# Side-chain requirements of a nanobody against a beta helix protein

The starting design is a 116-residue nanobody (VHH) that cannot be placed on its target with any certainty. That target is a right-handed beta helix domain-containing protein from unclassified Methylococcaceae, possibly a single domain of it. All structures and binding outcomes here are computed predictions, and none comes from an experiment.

Target sequence: MYELTVSGDIEIYGYEIAIDDLKGINVQDSYIGRNLIVESNAVRNINLAYNQVGKNIIVKRNDTIASMWVEGNTAGNRVVCKGNIPVPTNNKANFAPKGVEGQCADLI

Starting nanobody: QLQLVESGGGLVQAGGSLRLSCTASGSDYAWGWFRQGPGKEREFVAVITADGGRAYYVDSVKGRFTISRDNAKNTLYLQMNSLKSEDTAVYYCAAIPPGPTADYYWGKGTRVTVSS

In silico complex, binder last:
């Protein structure tokens, strides 16, 4: 998902590593009017990068084999990362006025 | 330039064992094994994370195959036990870089033939 504009929520749930294991979750350079929620996925990689999210970014119970990046996002409320393997990393700071929390707390 | 070299393939009777090896540089990558049987598309077999802490397998090999890595030797292994004729394939080592769009790096393959 690149350069999207969505007025509501984006929810990405329950993806598993399939026979076609070239797939990951990528949400980049997007505007999301409410929440970005990525939960309970087992995929090659997760990349949530340079998004503007009106409310929360929630990243919970995901499992990746190559990378898990949460970077350069601006959330209106919170960024919350919990129960992910590996712990998310970044090259660019995330911003959220009500807190960047959990496993992502140091990604500021 | 990353180069991957597999070894350890051969002919084995059903029920037997083989150990495949793959050498490569790049300890930051996840590594995996894929295979391609006659007339079939390449399929995922096993993958291990860069730190060696987690491994994942296709259901058909769970309990029979074990993936491991030795980062000091830049070597990836696949121990294959209880081999079946359906495991006959060319086995490919793959390096899996981080990031959303990076292509895999592939070895040349090593042939495994399981006779009944």
């Amino acid at each position: 998902m690149y350069e999207l504009t969505v007025s509501g929520d984006i929810e990405i749930y329950g993806y598993e590593i399939a026979i076609d294991d070239l797939k990951g979750i990528n949400v980049q350079d997007s505007y999301i009017g409410r929440n970005l929620i990525v939960e309970s996925n087992a995929v090659r990689n997760i990349n949530l990068a340079y998004n503007q999210v009106g409310k929360n970014i929630i990243v919970k119970r995901n499992d990746t084999i190559a990378s898990m990046w949460v970077e350069g996002n601006t959330a209106g409320n919170r960024v919350v990362c919990k129960g992910n393997i590996p712990v998310p990393t970044n090259n660019k700071a995330n911003f959220a006025p009500k807190g960047v929390e959990g496993q992502c707390a140091d990604l500021i | 330039q990353l180069q991957l070299v597999e070894s350890g393939g051969g002919l084995v009777q059903a029920g037997g064992s083989l150990r495949l090896s793959c050498t490569a540089s790049g300890s930051d990558y996840a590594w995996g094994w894929f295979r391609q049987g006659p007339g079939k598309e390449r399929e995922f077999v096993a993958v291990i994370t860069a730190d060696g802490g987690r491994a994942y397998y296709v259901d058909s090999v769970k309990g029979r195959f074990t993936i491991s890595r030795d980062n000091a030797k830049n070597t990836l292994y696949l121990q294959m036990n209880s081999l079946k004729s359906e495991d006959t394939a060319v086995y490919y080592c793959a390096a899996i870089p981080p990031g959303p769009t990076a292509d895999y790096y592939w070895g040349k393959g090593t042939r495994v033939t399981v006779s009944s």

Numbering runs sequentially along each chain, without an antibody scheme. Each candidate is made from, and compared with, the working design, meaning the highest-ranked sequence so far.

## The CDR3 loop

The first candidate, G99R in the binder's third complementarity-determining region (CDR3), is predicted to bind worse. Arginine adds bulk and charge at a flexible position, but neither version has a reliable placement from which to read a cause.

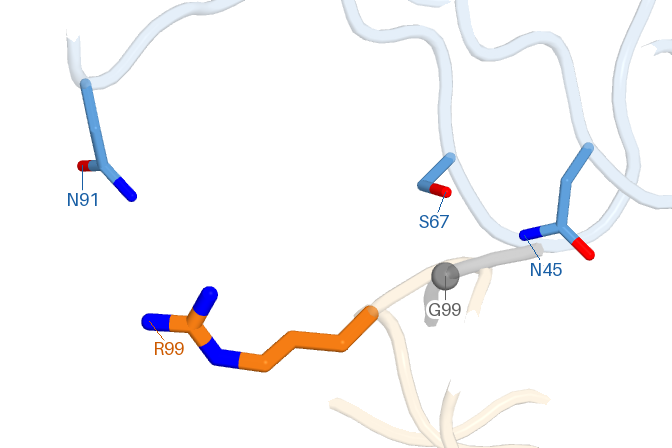
G99R is shown with the old side chain in gray, the new one in orange, and target N45, S67 and N91 in blue. Dashes in these pictures mark polar contacts in a single prediction; the text goes by what most predictions agree on, which may be fewer bonds.

The pair P100Y and A102G also ranks lower than the start. Both replacements could loosen the loop, although the binding geometry remains uncertain and their effects cannot be separated.

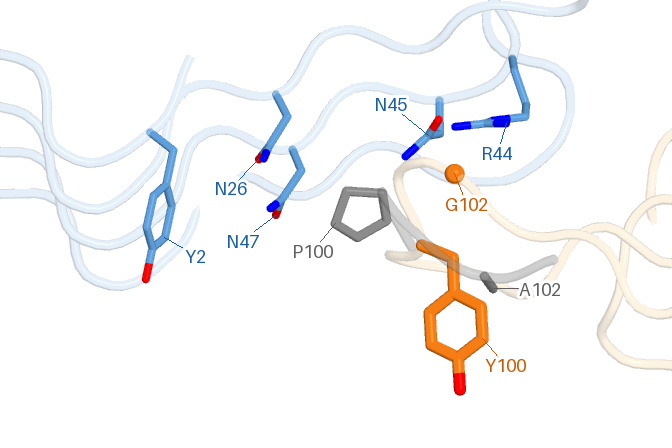
P100Y and A102G appear with target Y2, N26, R44, N45 and N47.

P100D alone gives a predicted loss, so the start remains the working design. A carboxylate replaces the rigid proline ring, again without dependable contacts to explain the result.

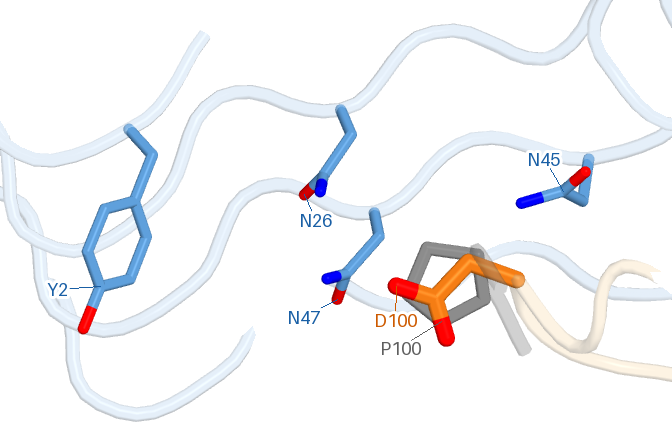
P100D is drawn with target Y2, N26, N45 and N47.

With Y104F, predicted binding is stronger, and the replacement is kept. The complex now has a defined arrangement, in which binder F104 rests against target L22 and R44. Only a hydroxyl has been removed, suggesting that the leucine and the hydrocarbon stretch of the arginine suit a wholly nonpolar ring.

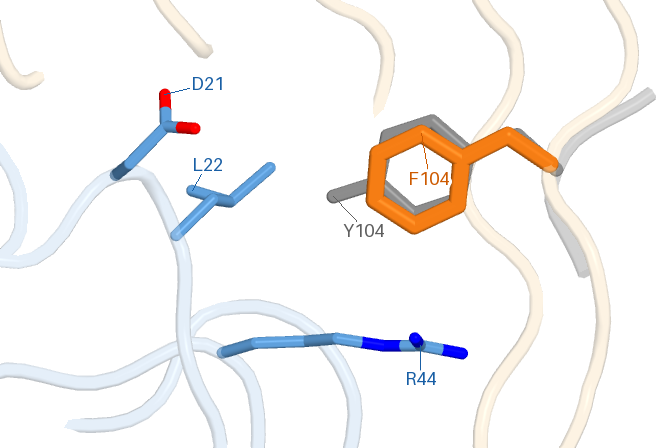
Y104F is shown beside target D21, L22 and R44.

## The surface around target R44, I65 and A66

Combining T49Y with G99M makes predicted affinity fall sharply. Previously, binder T49 lies against target I65, while the G99 backbone hydrogen-bonds to target R44, N45 and S67. Afterwards the nanobody has no reliable placement. Either larger side chain could be crowding a close approach.

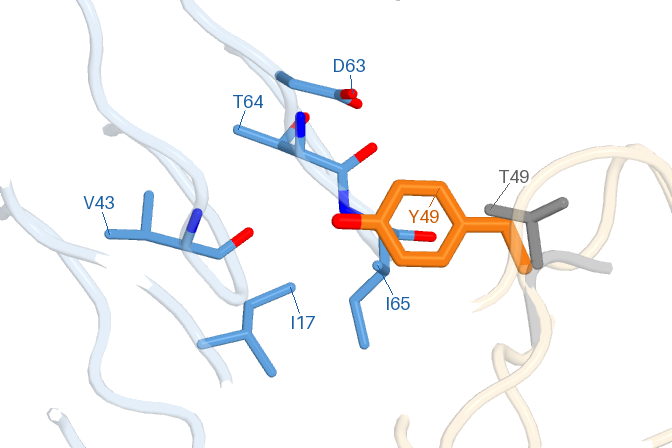
T49Y, with the variant superimposed on the earlier design's pose, appears among target I17, V43, D63, T64 and I65.

P97D ranks higher and joins the working design. Position 97 trades a backbone hydrogen bond to target R44 for a glancing contact with A66. Elsewhere, binder A30 and I96 settle against target A66, and the P98 backbone bonds to target W69. Binder G99 loses its bonds to target R44 and N45, and P100 leaves target N26. The benefit may therefore come from the loop resettling once the proline is gone, more than from the new charge.

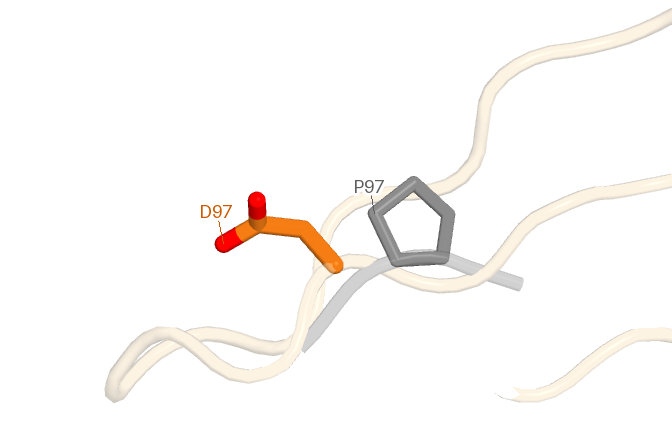
P97D is shown with no target residue near enough to draw.

T49S with A102G leaves predicted binding essentially unchanged and is not adopted. Serine still meets target I65. Glycine keeps the backbone bond to target R44 but gives up alanine's packing against R44 and N45, while binder P98 gains a backbone bond to target S67. Smaller residues seem tolerable here, at least together.

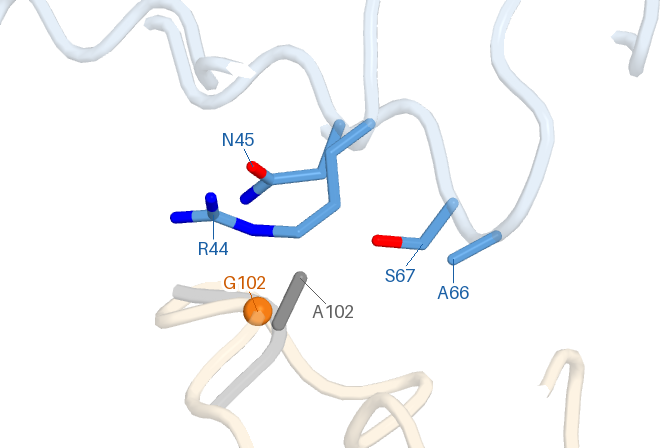
A102G is drawn with target R44, N45, A66 and S67.

I96W produces a large predicted loss. Isoleucine fits against target R44 and A66, whereas tryptophan contacts L22 and R44. In the binder's framework, F44 loses its backbone bond and packing with target D21, and V47 parts from target L22. The bulky indole plausibly props the framework away from the surface.

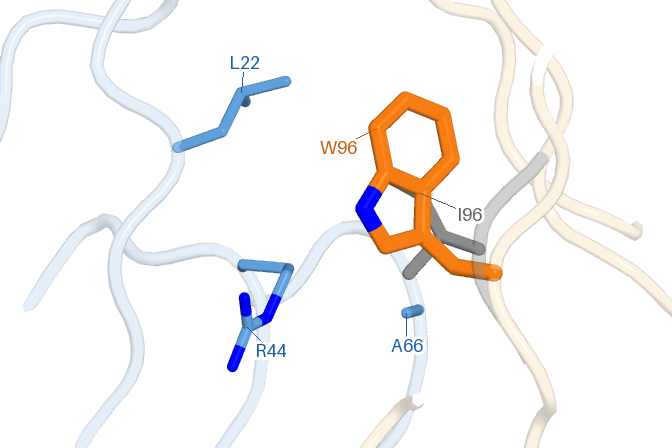
I96W appears with target L22, R44 and A66.

The T49F candidate ranks far lower. Phenylalanine touches target I65 as threonine does, but binder R54 loses its hydrogen bond to the backbone of target T64. This single replacement suggests that position 49 cannot house a ring without disturbing its neighbors.

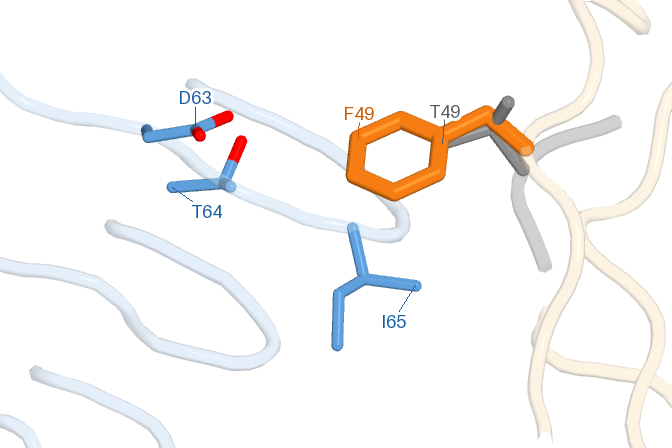
T49F is shown beside target D63, T64 and I65.

## The strands at target N45 and W69, and their adjoining loops

Together, G99K and A102I are predicted to bind much worse. Lysine only grazes target S67 and W69, lacking glycine's backbone bond to S67, and isoleucine keeps none of alanine's hold on target R44 and N45. Binder P98 gains a backbone bond to target S67, but framework F44 and V47 disengage from target D21 and L22. Added bulk in the loop may thus unseat distant contacts.

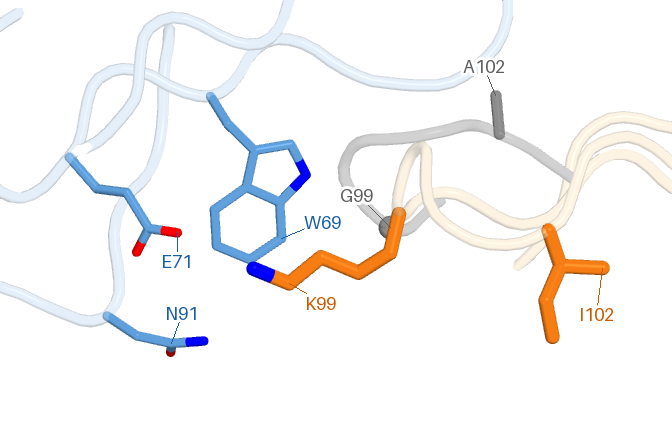
A102I and G99K appear with target W69, E71 and N91, the old binder being superimposed on the new pose.

Predicted affinity falls with P100Y and T101L. Tyrosine preserves proline's backbone bond to target N45 and its packing against N47 and W69. Position 101, already marginal, still brushes target R44 and N45 but no longer N26 or N47, and binder A30 separates from target A66. These modest shifts implicate neither replacement in particular.

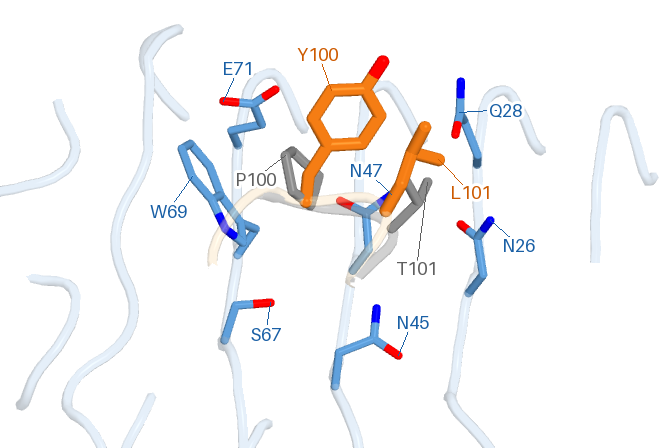
P100Y and T101L are drawn with target N26, Q28, N45, N47, S67, W69 and E71.

For R54K with A102G, predicted binding is weaker. Lysine keeps the salt bridge to target D63 but lacks arginine's bond to the T64 backbone and its contact with I85, and binder Y56 stops bonding to D63. Glycine again sheds packing against target R44 and N45, while binder T101 gains a backbone bond to N45. Because A102G is tolerated alongside T49S, losing arginine's branched hydrogen-bonding group is the likelier cause, though it is not isolated.

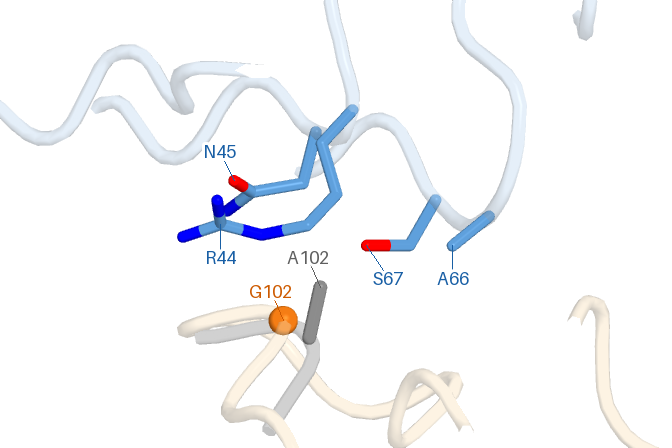
A102G is shown among target R44, N45, A66 and S67.

P100V paired with T101A ranks far below the working design. Valine retains the contacts with target N45, N47 and W69, and residue 101 stays peripheral. Binder A30 loses target A66, however, and P98 loses its backbone bond to W69. A change of loop shape may be responsible, but the contacts explain the size of the drop only partly.

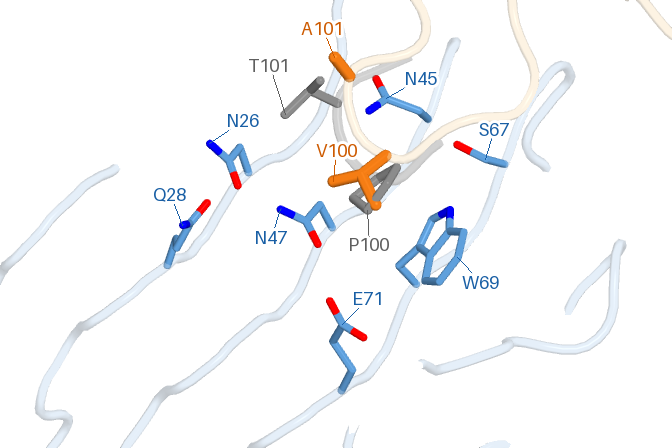
P100V and T101A appear with target N26, Q28, N45, N47, S67, W69 and E71.

## The nonpolar patch at target L22 and I65

T49L with F104D brings a steep predicted loss. Where the original residues meet target I65, L22 and R44, the candidate has no trustworthy placement. Aspartate might seem a partner for R44, but it would also put charge against L22, and leucine may crowd position 49. Either could account for the result.

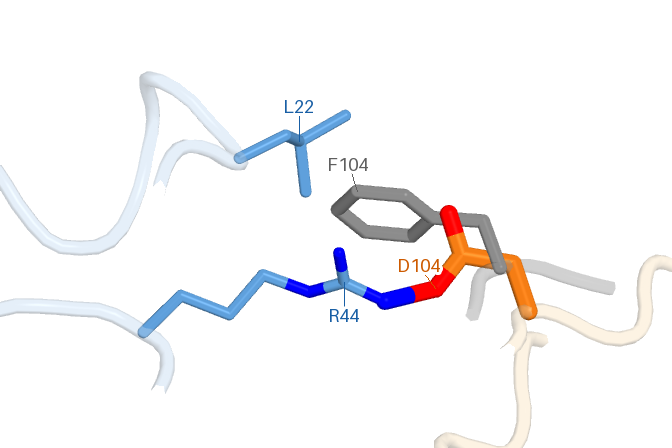
F104D is drawn with target L22 and R44.

T49S with F104L ranks about level, and the working design stays as it is. Serine maintains contact with target I65, while leucine reaches target R44 but no longer L22. In this pairing, nonpolar character at binder position 104 appears sufficient without an aromatic ring.

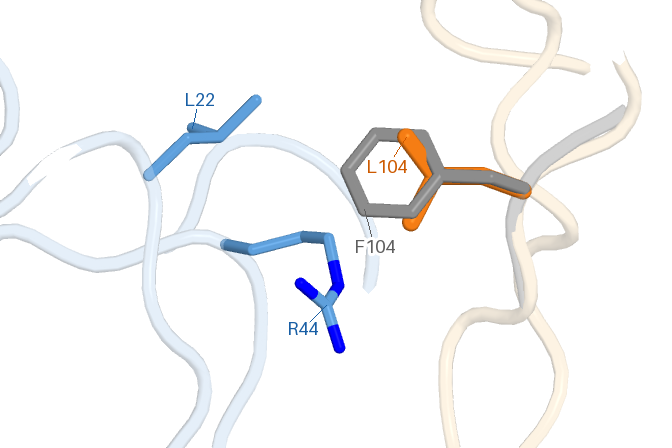
F104L is shown beside target L22 and R44.

## The CDR1 and CDR3 loops

P100R makes no appreciable difference to predicted binding and is not retained. Arginine keeps proline's contacts with target N45, N47 and W69, adds a hydrogen bond to target Q28, and lies along target A49 and E71. The cost of ordering and desolvating a long side chain may cancel these additions.

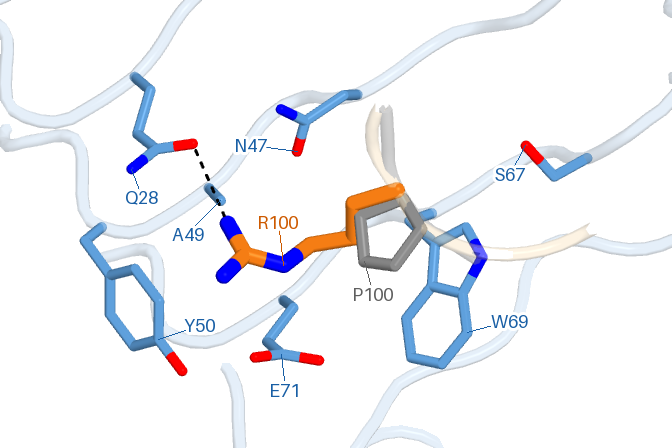
P100R appears with target Q28, N47, A49, Y50, S67, W69 and E71.

D28G and W31M, both in the binder's CDR1, yield a predicted gain and are carried forward. Neither position touches the target consistently before or after, so contacts do not explain it. An indirect effect on loop shape is possible, and neither replacement can be credited alone.

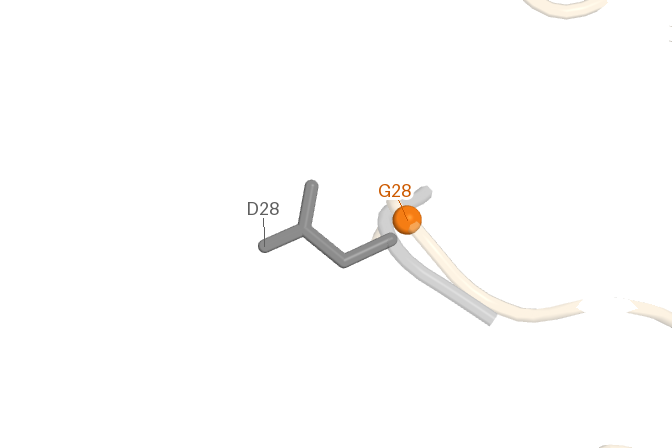
D28G is shown without target residues, as none lies close enough.

With A102L, predicted affinity falls steeply. Leucine still lies against target R44 and N45, but alanine's backbone bond to R44 is gone. Binder P100 loses its bond to target N45 and its contact with N47, and binder F44 loses its bond to target D21. The longer side chain probably holds the backbone too far from its partners.

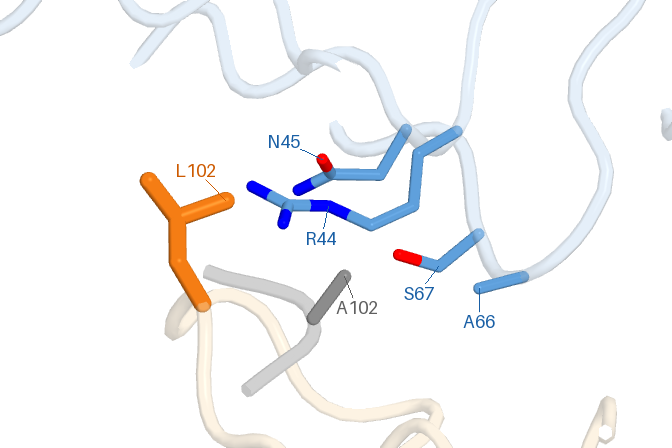
A102L is drawn with target R44, N45, A66 and S67.

## The interface as a whole

The best design overall carries D28G, W31M, P97D and Y104F. It is predicted to bind far better than the start, and its interface is modelled with confidence.

Final nanobody: QLQLVESGGGLVQAGGSLRLSCTASGSGYAMGWFRQGPGKEREFVAVITADGGRAYYVDSVKGRFTISRDNAKNTLYLQMNSLKSEDTAVYYCAAIDPGPTADFYWGKGTRVTVSS

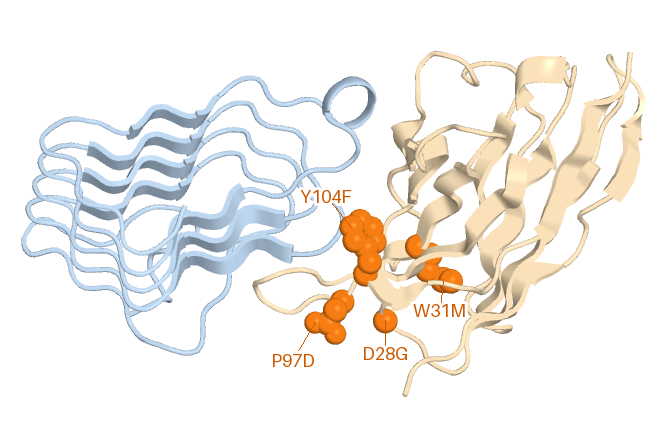
The whole final complex shows the target in pale blue and the binder in pale orange, with side chains that differ from the start as orange spheres.

The predictions favor a binder that covers the target's I17, L22, I65 and A66 with largely nonpolar side chains, supplied here by A30, F34, F44, V47, T49, Y56 and I96. Beside this patch, binder R54 and Y56 engage target D63, with arginine apparently preferable to lysine. Against target L22 and R44, position 104 favors phenylalanine over tyrosine, and leucine is tolerated alongside T49S.

CDR3 contributes much through its backbone, with binder P98, G99, P100 and A102 bonding to target W69, S67, N45 and R44, respectively. The predictions accordingly favor small residues where the chains come close: glycine at 99, alanine or possibly glycine at 102 and, outside this loop, threonine or serine at 49. They also prefer aspartate to proline at 97, accept proline or arginine at 100, and favor G28 with M31. They argue against bulk at 49, 99 and 102, tryptophan at 96 and, less certainly, charge at 104. Enlarging a side chain in these tight places can preserve local packing while breaking hydrogen bonds elsewhere.